# Meeting a Phenylalanine: A Nanobody on a Helical Repeat Protein

One phenylalanine on the target's helical surface is touched by all three binding loops of the starting nanobody. Around it lie oily residues, and beyond them arginines and aspartates, so a binder here has to satisfy both grease and charge. The target is a MalT-like TPR region domain-containing protein from Pentapetalae; TPR repeats are pairs of helices that commonly serve as docking surfaces for other proteins.

Every structure and every verdict on binding below was computed from a model's view of the interface, and none was measured.

Target sequence: MNIRVYCSRAMGDSAAAINYFEESVEFLTKLPTDDLEITHALSVSLNKIGDLKYYDGDLQAARSYYLRLLGVRRDVIKNNSGVASQVIDIAVSLAKVADVDRILGKDDEAINGFQEAIKLLRVTISEIQRS

Starting nanobody sequence: QVQLQESGGGLVQAGGSLRLSCAASGSISSILIAGWYRQAPGKQRELLASILSGGKTTYADSVKDRFTISRDNAKNTVYLQINSLKPEDTAVYYCNSLIRRRSNTIGLYWGQGTQVTVSS

In silico complex, binder last:
Amino acid sequence: MNIRVYCSRAMGDSAAAINYFEESVEFLTKLPTDDLEITHALSVSLNKIGDLKYYDGDLQAARSYYLRLLGVRRDVIKNNSGVASQVIDIAVSLAKVADVDRILGKDDEAINGFQEAIKLLRVTISEIQRS
Amino acid sequence: QVQLQESGGGLVQAGGSLRLSCAASGSISSILIAGWYRQAPGKQRELLASILSGGKTTYADSVKDRFTISRDNAKNTVYLQINSLKPEDTAVYYCNSLIRRRSNTIGLYWGQGTQVTVSS
């Protein structure tokens, strides 16, 4: 059975795609967390599950997956200063959580999350321009 | 791919009003949050107001009774109505927006700024 066939983007396929990425997350979390290829694959899978839940309207699940995504991306740079692309990824993850909070009617949390994302992006742009 | 363009600045007498516009163009799916800022010479850029795509607004205490932020989603334009202007409001006014592009990527964009000068 070809799992990739079941991940087609027809509207009826989101459950199969979700199952595929959830199995990938389960497998990847058993592997060494200090391997950047494994961490990257984990973040891709969490992001795709989060997006699928978001467009399905399961906003609490989307929020949970985006928070896990944010945690993984922060862990990548917690022992170093991180490069611009890694900081941008953190900011995008924050913006995704904030957008879910906005739809849930949690406006203060959404504004705070968007402003934190903007702060990270402003600092990163300024550092690129200096170099 | 996405550009923000401010307009509506100029010279105005104290007590007057201006309406600043920030028009977004390009590959835009949604404006997640937009903000208006100002920077006077020798000072840091300060956030004045922000607005979510759903319309919720916030204001800095210094301007909350005189400034109103609004948006027209059909035009991808964000406005700042600035009333009862004082000479201390003289600054370059900037808009920014955190935008979801049609590619489903997210980016932060700034306009070039528009000068507001308030004479006594």

Residues are numbered sequentially along each chain, not by an antibody scheme. The central phenylalanine is the target's Phe114. In the starting design, the binder's Leu32 and Ile33 (first loop, CDR1), Leu52 (second loop, CDR2) and Leu98 (third loop, CDR3) all packed against it. To one side, the binder's Arg100 formed a salt bridge with the target's Asp99. In each round, replacements were made in the parent, the running best design, and a variant became the new parent only if it was predicted to bind more tightly.

## Around Phe114 and Ile111

The first round put glutamine in place of Ile33 and lysine in place of Ser50. The pair was predicted to bind far more weakly, and the parent stayed. Ile33 had packed on the target's Phe114, while Ser50 made only slight contact with the target's Ile111 and Gln115. The model found no reliable placement for the variant. Two polar side chains facing an oily patch may be the reason, but the round cannot divide the blame.

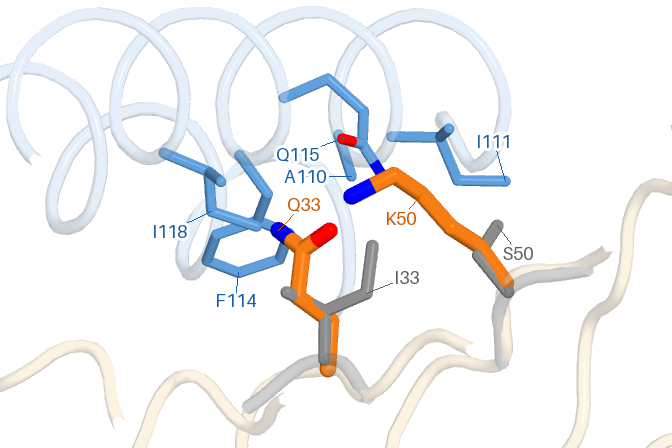
Glutamine in place of Ile33 and lysine in place of Ser50, with old side chains gray, new ones orange, and the target's Ala110, Ile111, Phe114, Gln115 and Ile118 blue. Each close-up shows one of several predicted models, with close polar atoms joined by dashes; the text follows the consensus of the predictions, so the two can differ.

Next came asparagine in place of Leu52. It was predicted to bind far more weakly, so the parent was kept. Leu52 had reached across the target's Arg102, Asp107, Ile111 and Phe114, and with asparagine the model no longer settled on a binding pose. Asparagine is smaller and polar, which probably suited the oily part of this surface poorly.

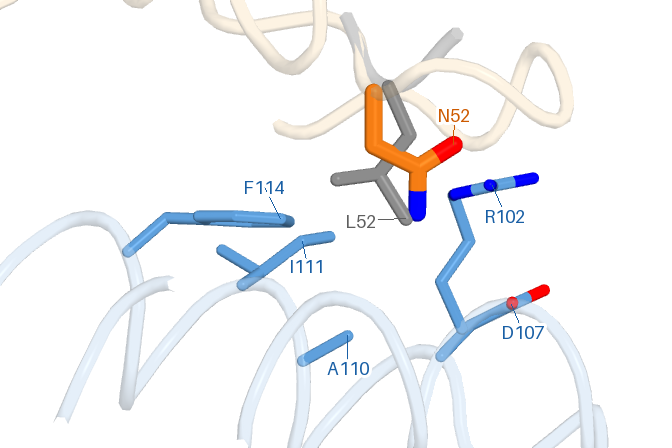
Asparagine in place of Leu52, near the target's Arg102, Asp107, Ala110, Ile111 and Phe114.

The following round tried phenylalanine in place of Ile33. The variant was predicted to bind far more weakly and was not carried forward. Ile33 had packed on the target's Phe114; the new side chain was just as oily, yet the predicted placement was lost. Greasiness alone was evidently not enough here, and the larger ring may not have fitted.

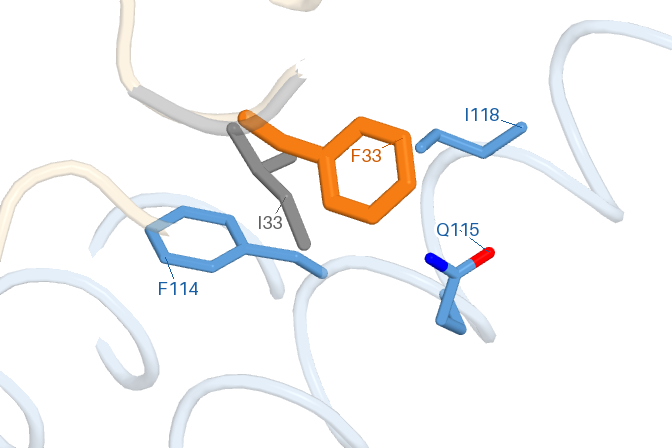
Phenylalanine in place of Ile33, near the target's Phe114, Gln115 and Ile118.

## Arg102 and the Second Loop

This round combined glutamine in place of Ser53 with valine in place of Asn96. Together they were predicted to bind far more weakly, and the parent held. Ser53 had hydrogen-bonded to the target's Arg102 and packed on it, while Asn96, in CDR3, only grazed the target's Ile118. No dependable pose emerged. The larger glutamine may have disturbed a snug contact, though the valine could equally be responsible.

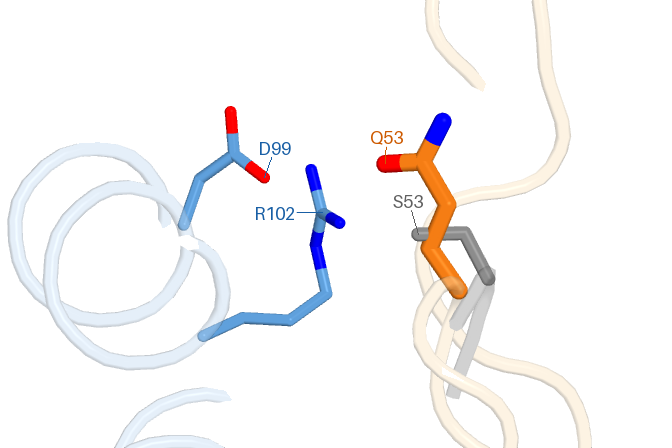
Glutamine in place of Ser53, near the target's Asp99 and Arg102.

Glycine in place of Ser50 followed. It was predicted to bind far more weakly, leaving the parent unchanged. Ser50 had made only light contact with the target's Ile111 and Gln115, so the contacts do not explain why removing so small a side chain cost the model its confident placement.

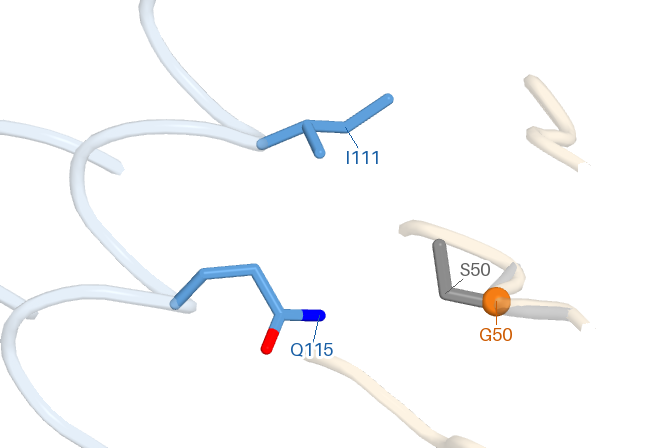
Glycine in place of Ser50, near the target's Ile111 and Gln115.

Then isoleucine took the place of Leu52. This variant was predicted to bind more tightly and became the new parent. Ile52 kept all of leucine's partners on the target: Arg102, Asp107, Ile111 and Phe114. The binder's Lys56 also came to pack on the target's Ile111. Isoleucine is as oily as leucine but differently branched, and that shape may have fitted slightly better.

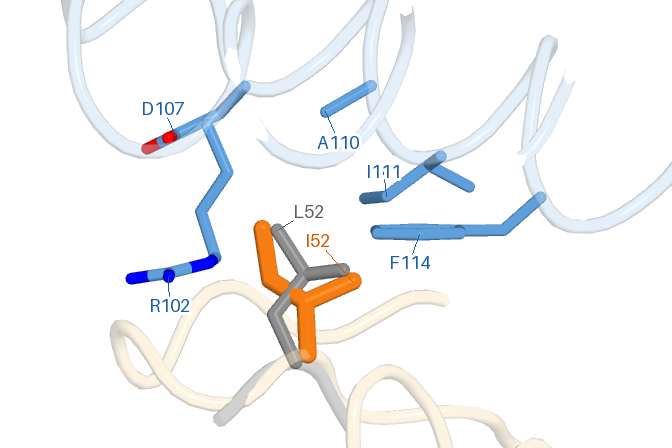
Isoleucine in place of Leu52, near the target's Arg102, Asp107, Ala110, Ile111 and Phe114.

## Asp99 and Tyr55

Two replacements came next: threonine in place of Ser53 and tyrosine in place of Arg100. The pair was predicted to bind far more weakly, and the parent was retained. Thr53 still packed on the target's Arg102 but lost serine's hydrogen bond. Tyr100 scarcely met the target's Asp99, where Arg100 had held a salt bridge. Losing a positive charge opposite an aspartate is a likely cost, although the two changes were not separated.

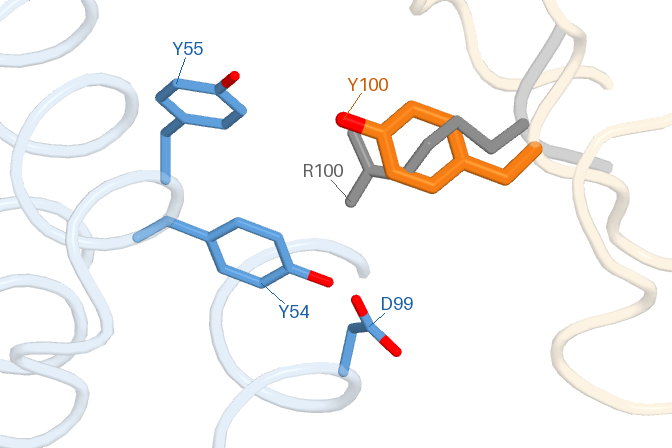
Tyrosine in place of Arg100, near the target's Tyr54, Tyr55 and Asp99.

Glycine in place of Asn104, in CDR3, was the next replacement. It was predicted to bind far more weakly, so the parent remained. Asn104 had hydrogen-bonded to the target's Tyr55, a bond glycine has no side chain to make. The whole binder shifted: Leu32 left the target's Phe114 for Asp99, and Ile52 let go of Arg102 and Asp107. Losing that anchor may have freed the binder to slide.

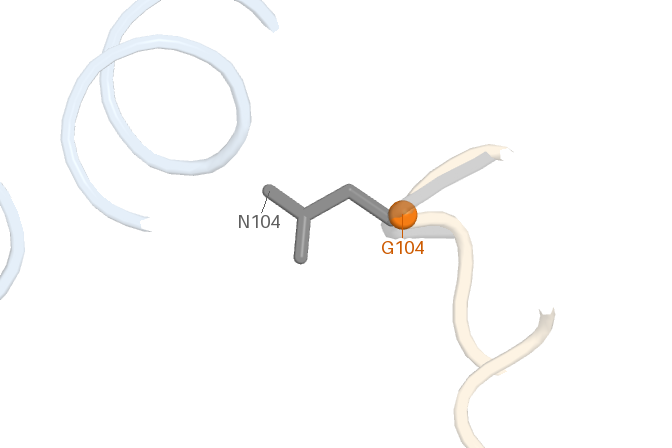
Glycine in place of Asn104, with the old binder laid onto the new pose and no target residue close enough to be drawn.

## Where the Loops Meet the Helices

This round placed serine in place of Gly54 and leucine in place of Ile106. The double variant was predicted to bind far more weakly and was set aside. Gly54, in CDR2, had barely reached the target's Arg102, and Ile106, in CDR3, had packed on the target's Ala95. Both replacements were modest in size, yet no convincing pose survived, and the contacts do not say which one mattered.

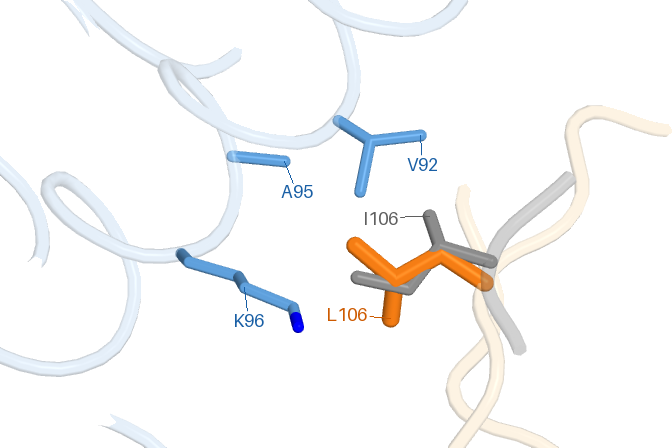
Leucine in place of Ile106, near the target's Val92, Ala95 and Lys96.

Tyrosine in place of Ile33 was then joined by arginine in place of Ser53. They were predicted to bind far more weakly, and the parent stood. Ile33 had packed on the target's Phe114 and Gln115, and Ser53 had hydrogen-bonded to the target's Arg102. Placing a second arginine near Arg102 invites repulsion between like charges, and tyrosine is bulkier than isoleucine; either could have undone the pose.

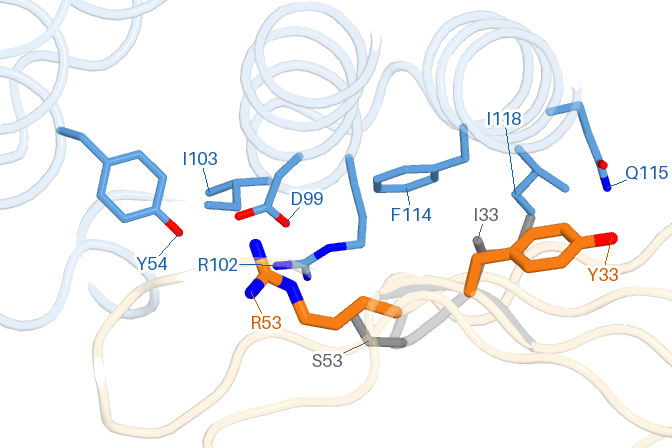
Tyrosine in place of Ile33 and arginine in place of Ser53, near the target's Tyr54, Asp99, Arg102, Ile103, Phe114, Gln115 and Ile118.

Leucine in place of Arg100 was tested alone. It was predicted to bind far more weakly, and the parent was unchanged. Arg100 had formed a salt bridge with the target's Asp99. Leucine carries no charge, so it could not answer the aspartate, and this probably contributed to the loss of a trustworthy placement.

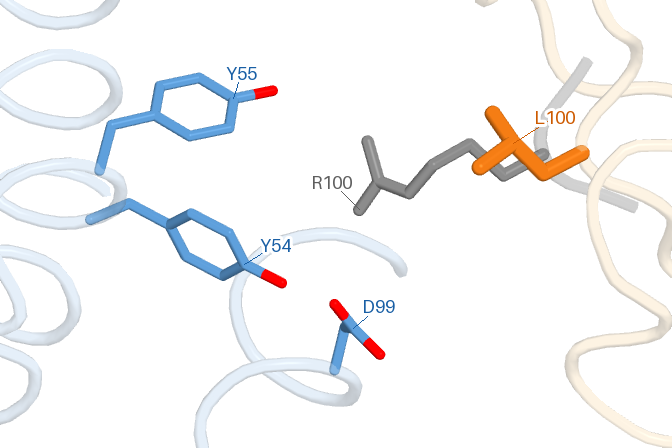
Leucine in place of Arg100, near the target's Tyr54, Tyr55 and Asp99.

## Along Ile111 and Asp107

The next replacement was asparagine in place of Thr58, at the end of CDR2. The variant was predicted to bind more weakly, a plain loss rather than a collapse, and the parent was kept. Thr58 had packed on the target's Ile111, whereas Asn58 hardly reached it. Threonine's methyl group probably suits an oily neighbor better than asparagine's polar amide.

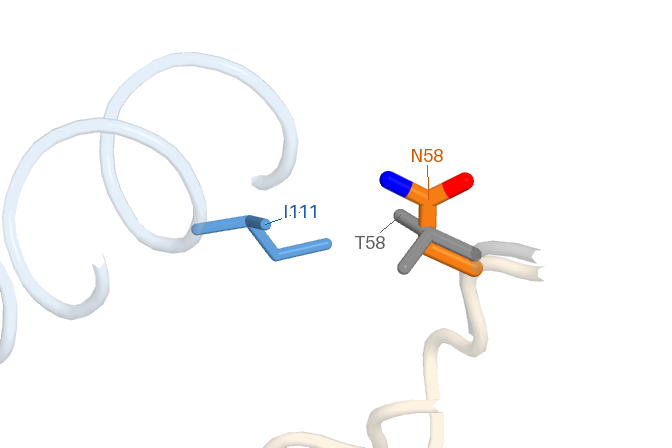
Asparagine in place of Thr58, near the target's Ile111.

Methionine in place of Ile52 came after that. It was predicted to bind more weakly, again by a plain margin, so isoleucine stayed in the parent. Met52 kept every contact of Ile52 and added the target's Ala110, but the neighboring Ser53 lost its hydrogen bond to the target's Arg102. More contacts did not mean a better prediction; methionine's floppier chain may have carried a cost.

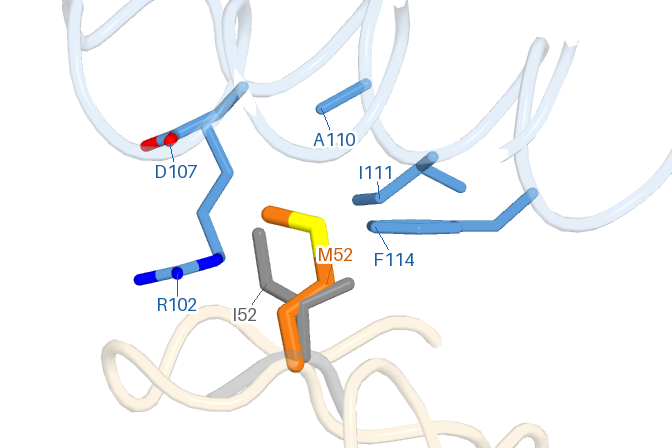
Methionine in place of Ile52, near the target's Arg102, Asp107, Ala110, Ile111 and Phe114.

## From Phe114 to Asp99

This round set glycine in place of Ile33 and histidine in place of Arg100. Both together were predicted to bind far more weakly, and the parent carried on. Ile33's packing on the target's Phe114 and Gln115 and Arg100's salt bridge with the target's Asp99 were both at stake, and the model offered no firm pose. Glycine gives up oily surface, and histidine is a weaker positive charge than arginine; their shares remain unknown.

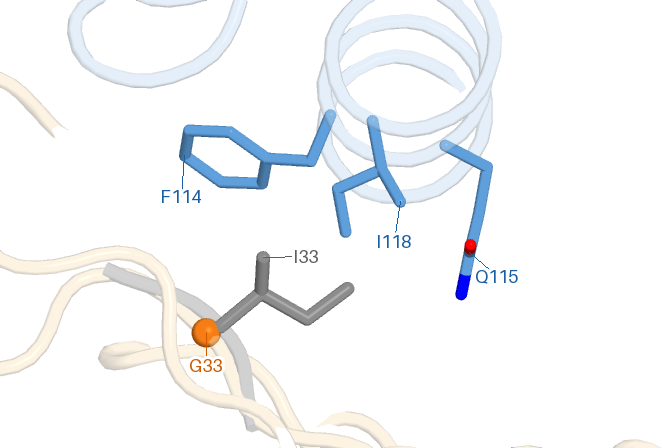
Glycine in place of Ile33, near the target's Phe114, Gln115 and Ile118.

Then tyrosine in place of Ile52 was combined with glycine in place of Asn104. The variant was predicted to bind more tightly and became the parent. Tyr52 kept isoleucine's partners, added the target's Ala110 and hydrogen-bonded to the target's Asp107. A ring with a hydroxyl probably suits this mix of oily and charged neighbors. Gly104 alone had been predicted far weaker in the same parent, so the gain depended on its new company, though Tyr52 was not tested alone. Ser53 lost its contacts with the target's Arg102, so that hydrogen bond was not indispensable.

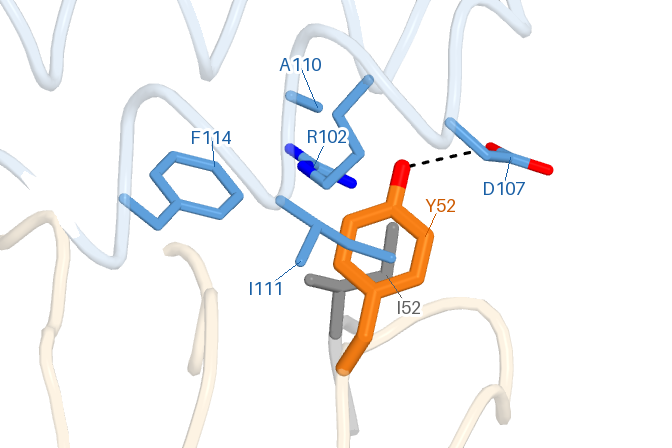
Tyrosine in place of Ile52, near the target's Arg102, Asp107, Ala110, Ile111 and Phe114.

Leucine in place of Arg100 was repeated in this new parent. Once more it was predicted to bind far more weakly, and it was not adopted. Arg100 now formed salt bridges with the target's Asp51 and Asp99, packed on Tyr54 and hydrogen-bonded to Tyr66, despite lying near the like-charged Lys96. Uncharged leucine could not replace the salt bridges, the likeliest reason that the predicted pose fell apart.

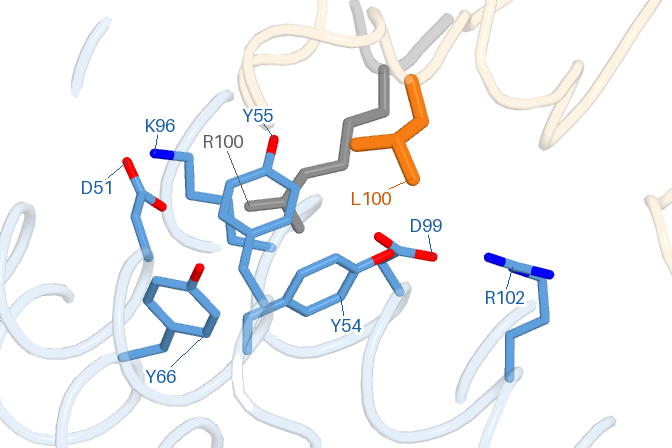
Leucine in place of Arg100, near the target's Asp51, Tyr54, Tyr55, Tyr66, Lys96, Asp99 and Arg102.

## Both Ends of the Site

Tyrosine in place of Leu32 was paired with glutamine in place of Thr105. The pair was predicted to bind more tightly and became the parent. Tyr32 kept leucine's packing on the target's Asp99, Arg102 and Phe114 and added a hydrogen bond to Asp99, a plausible source of the gain. Residue 105 had no steady contact with the target before or after, but its effect was not isolated. Meanwhile Arg100 gave up Asp51, moved clear of Lys96 and hydrogen-bonded to the target's Tyr55.

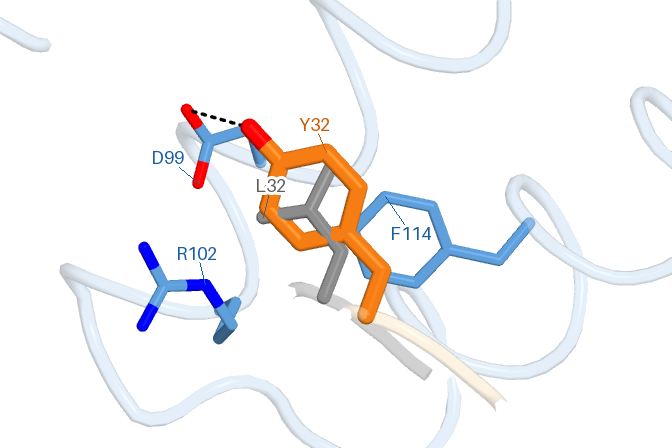
Tyrosine in place of Leu32, near the target's Asp99, Arg102 and Phe114.

Another round brought glutamine in place of Tyr52 and phenylalanine in place of Leu108. Together they were predicted to bind far more weakly, and the parent was kept. Tyr52 had joined broad packing to a hydrogen bond with the target's Asp107; Leu108, in CDR3, had packed on the target's Ile118, Leu121 and Arg122. Glutamine lacks an aromatic ring to cover the oily surface, but the bulkier Phe108 may also have contributed to the lost pose.

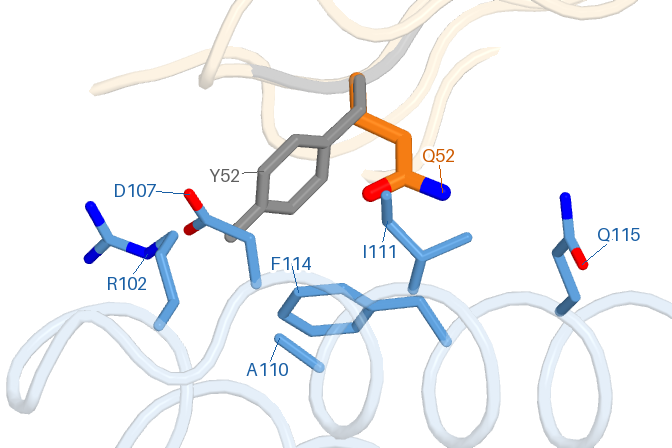
Glutamine in place of Tyr52, near the target's Arg102, Asp107, Ala110, Ile111, Phe114 and Gln115.

The best design overall was therefore the parent carrying Tyr32, Tyr52, Gly104 and Gln105. It was predicted to bind far more tightly than the starting nanobody.

Final nanobody sequence: QVQLQESGGGLVQAGGSLRLSCAASGSISSIYIAGWYRQAPGKQRELLASIYSGGKTTYADSVKDRFTISRDNAKNTVYLQINSLKPEDTAVYYCNSLIRRRSGQIGLYWGQGTQVTVSS

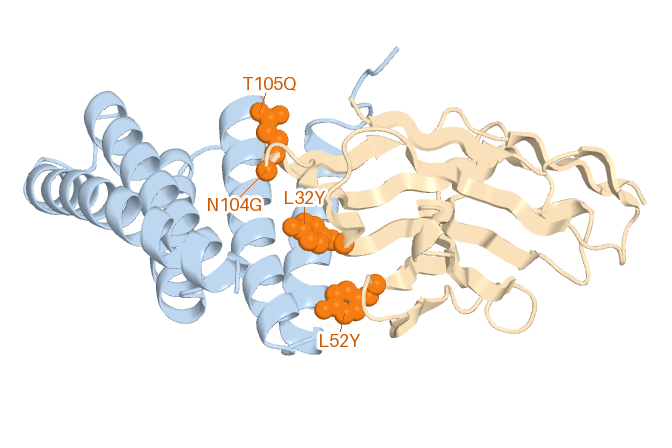
The whole final complex, with the target pale blue, the binder pale orange, and the side chains that differ from the start shown as orange spheres.

## What This Target Wants from a Binder

The predictions favored a broad, mostly oily side chain at binder position 52, over the target's Ile111 and Phe114. Isoleucine did better than leucine or methionine, and tyrosine, arriving with Gly104, did better still. Asparagine failed alone, and glutamine failed in company.

Position 33 favored isoleucine. Phenylalanine failed alone, and glutamine, tyrosine and glycine failed in pairs, so neither extra bulk nor added polarity looks promising. Position 100 favored arginine, facing the target's Asp99: leucine failed alone in two different parents. At position 32, tyrosine could serve both Phe114 and Asp99, though its gain came together with Gln105.

Smaller positions mattered too. Threonine was preferred to asparagine at 58, and serine to glycine at 50, for reasons the contacts leave open. Serine is the cautious choice at 53, where every alternative came with a second change. Glycine at 104 was favored only alongside Tyr52, a reminder that a replacement's value depends on its surroundings.

The final model also relied on Leu98 and Leu108 for oily packing and on Lys56 for a salt bridge with the target's Asp108, which makes them sensible to preserve. Above all, the predictions advise against polar amides over the oily patch and against losing the positive charge opposite Asp99.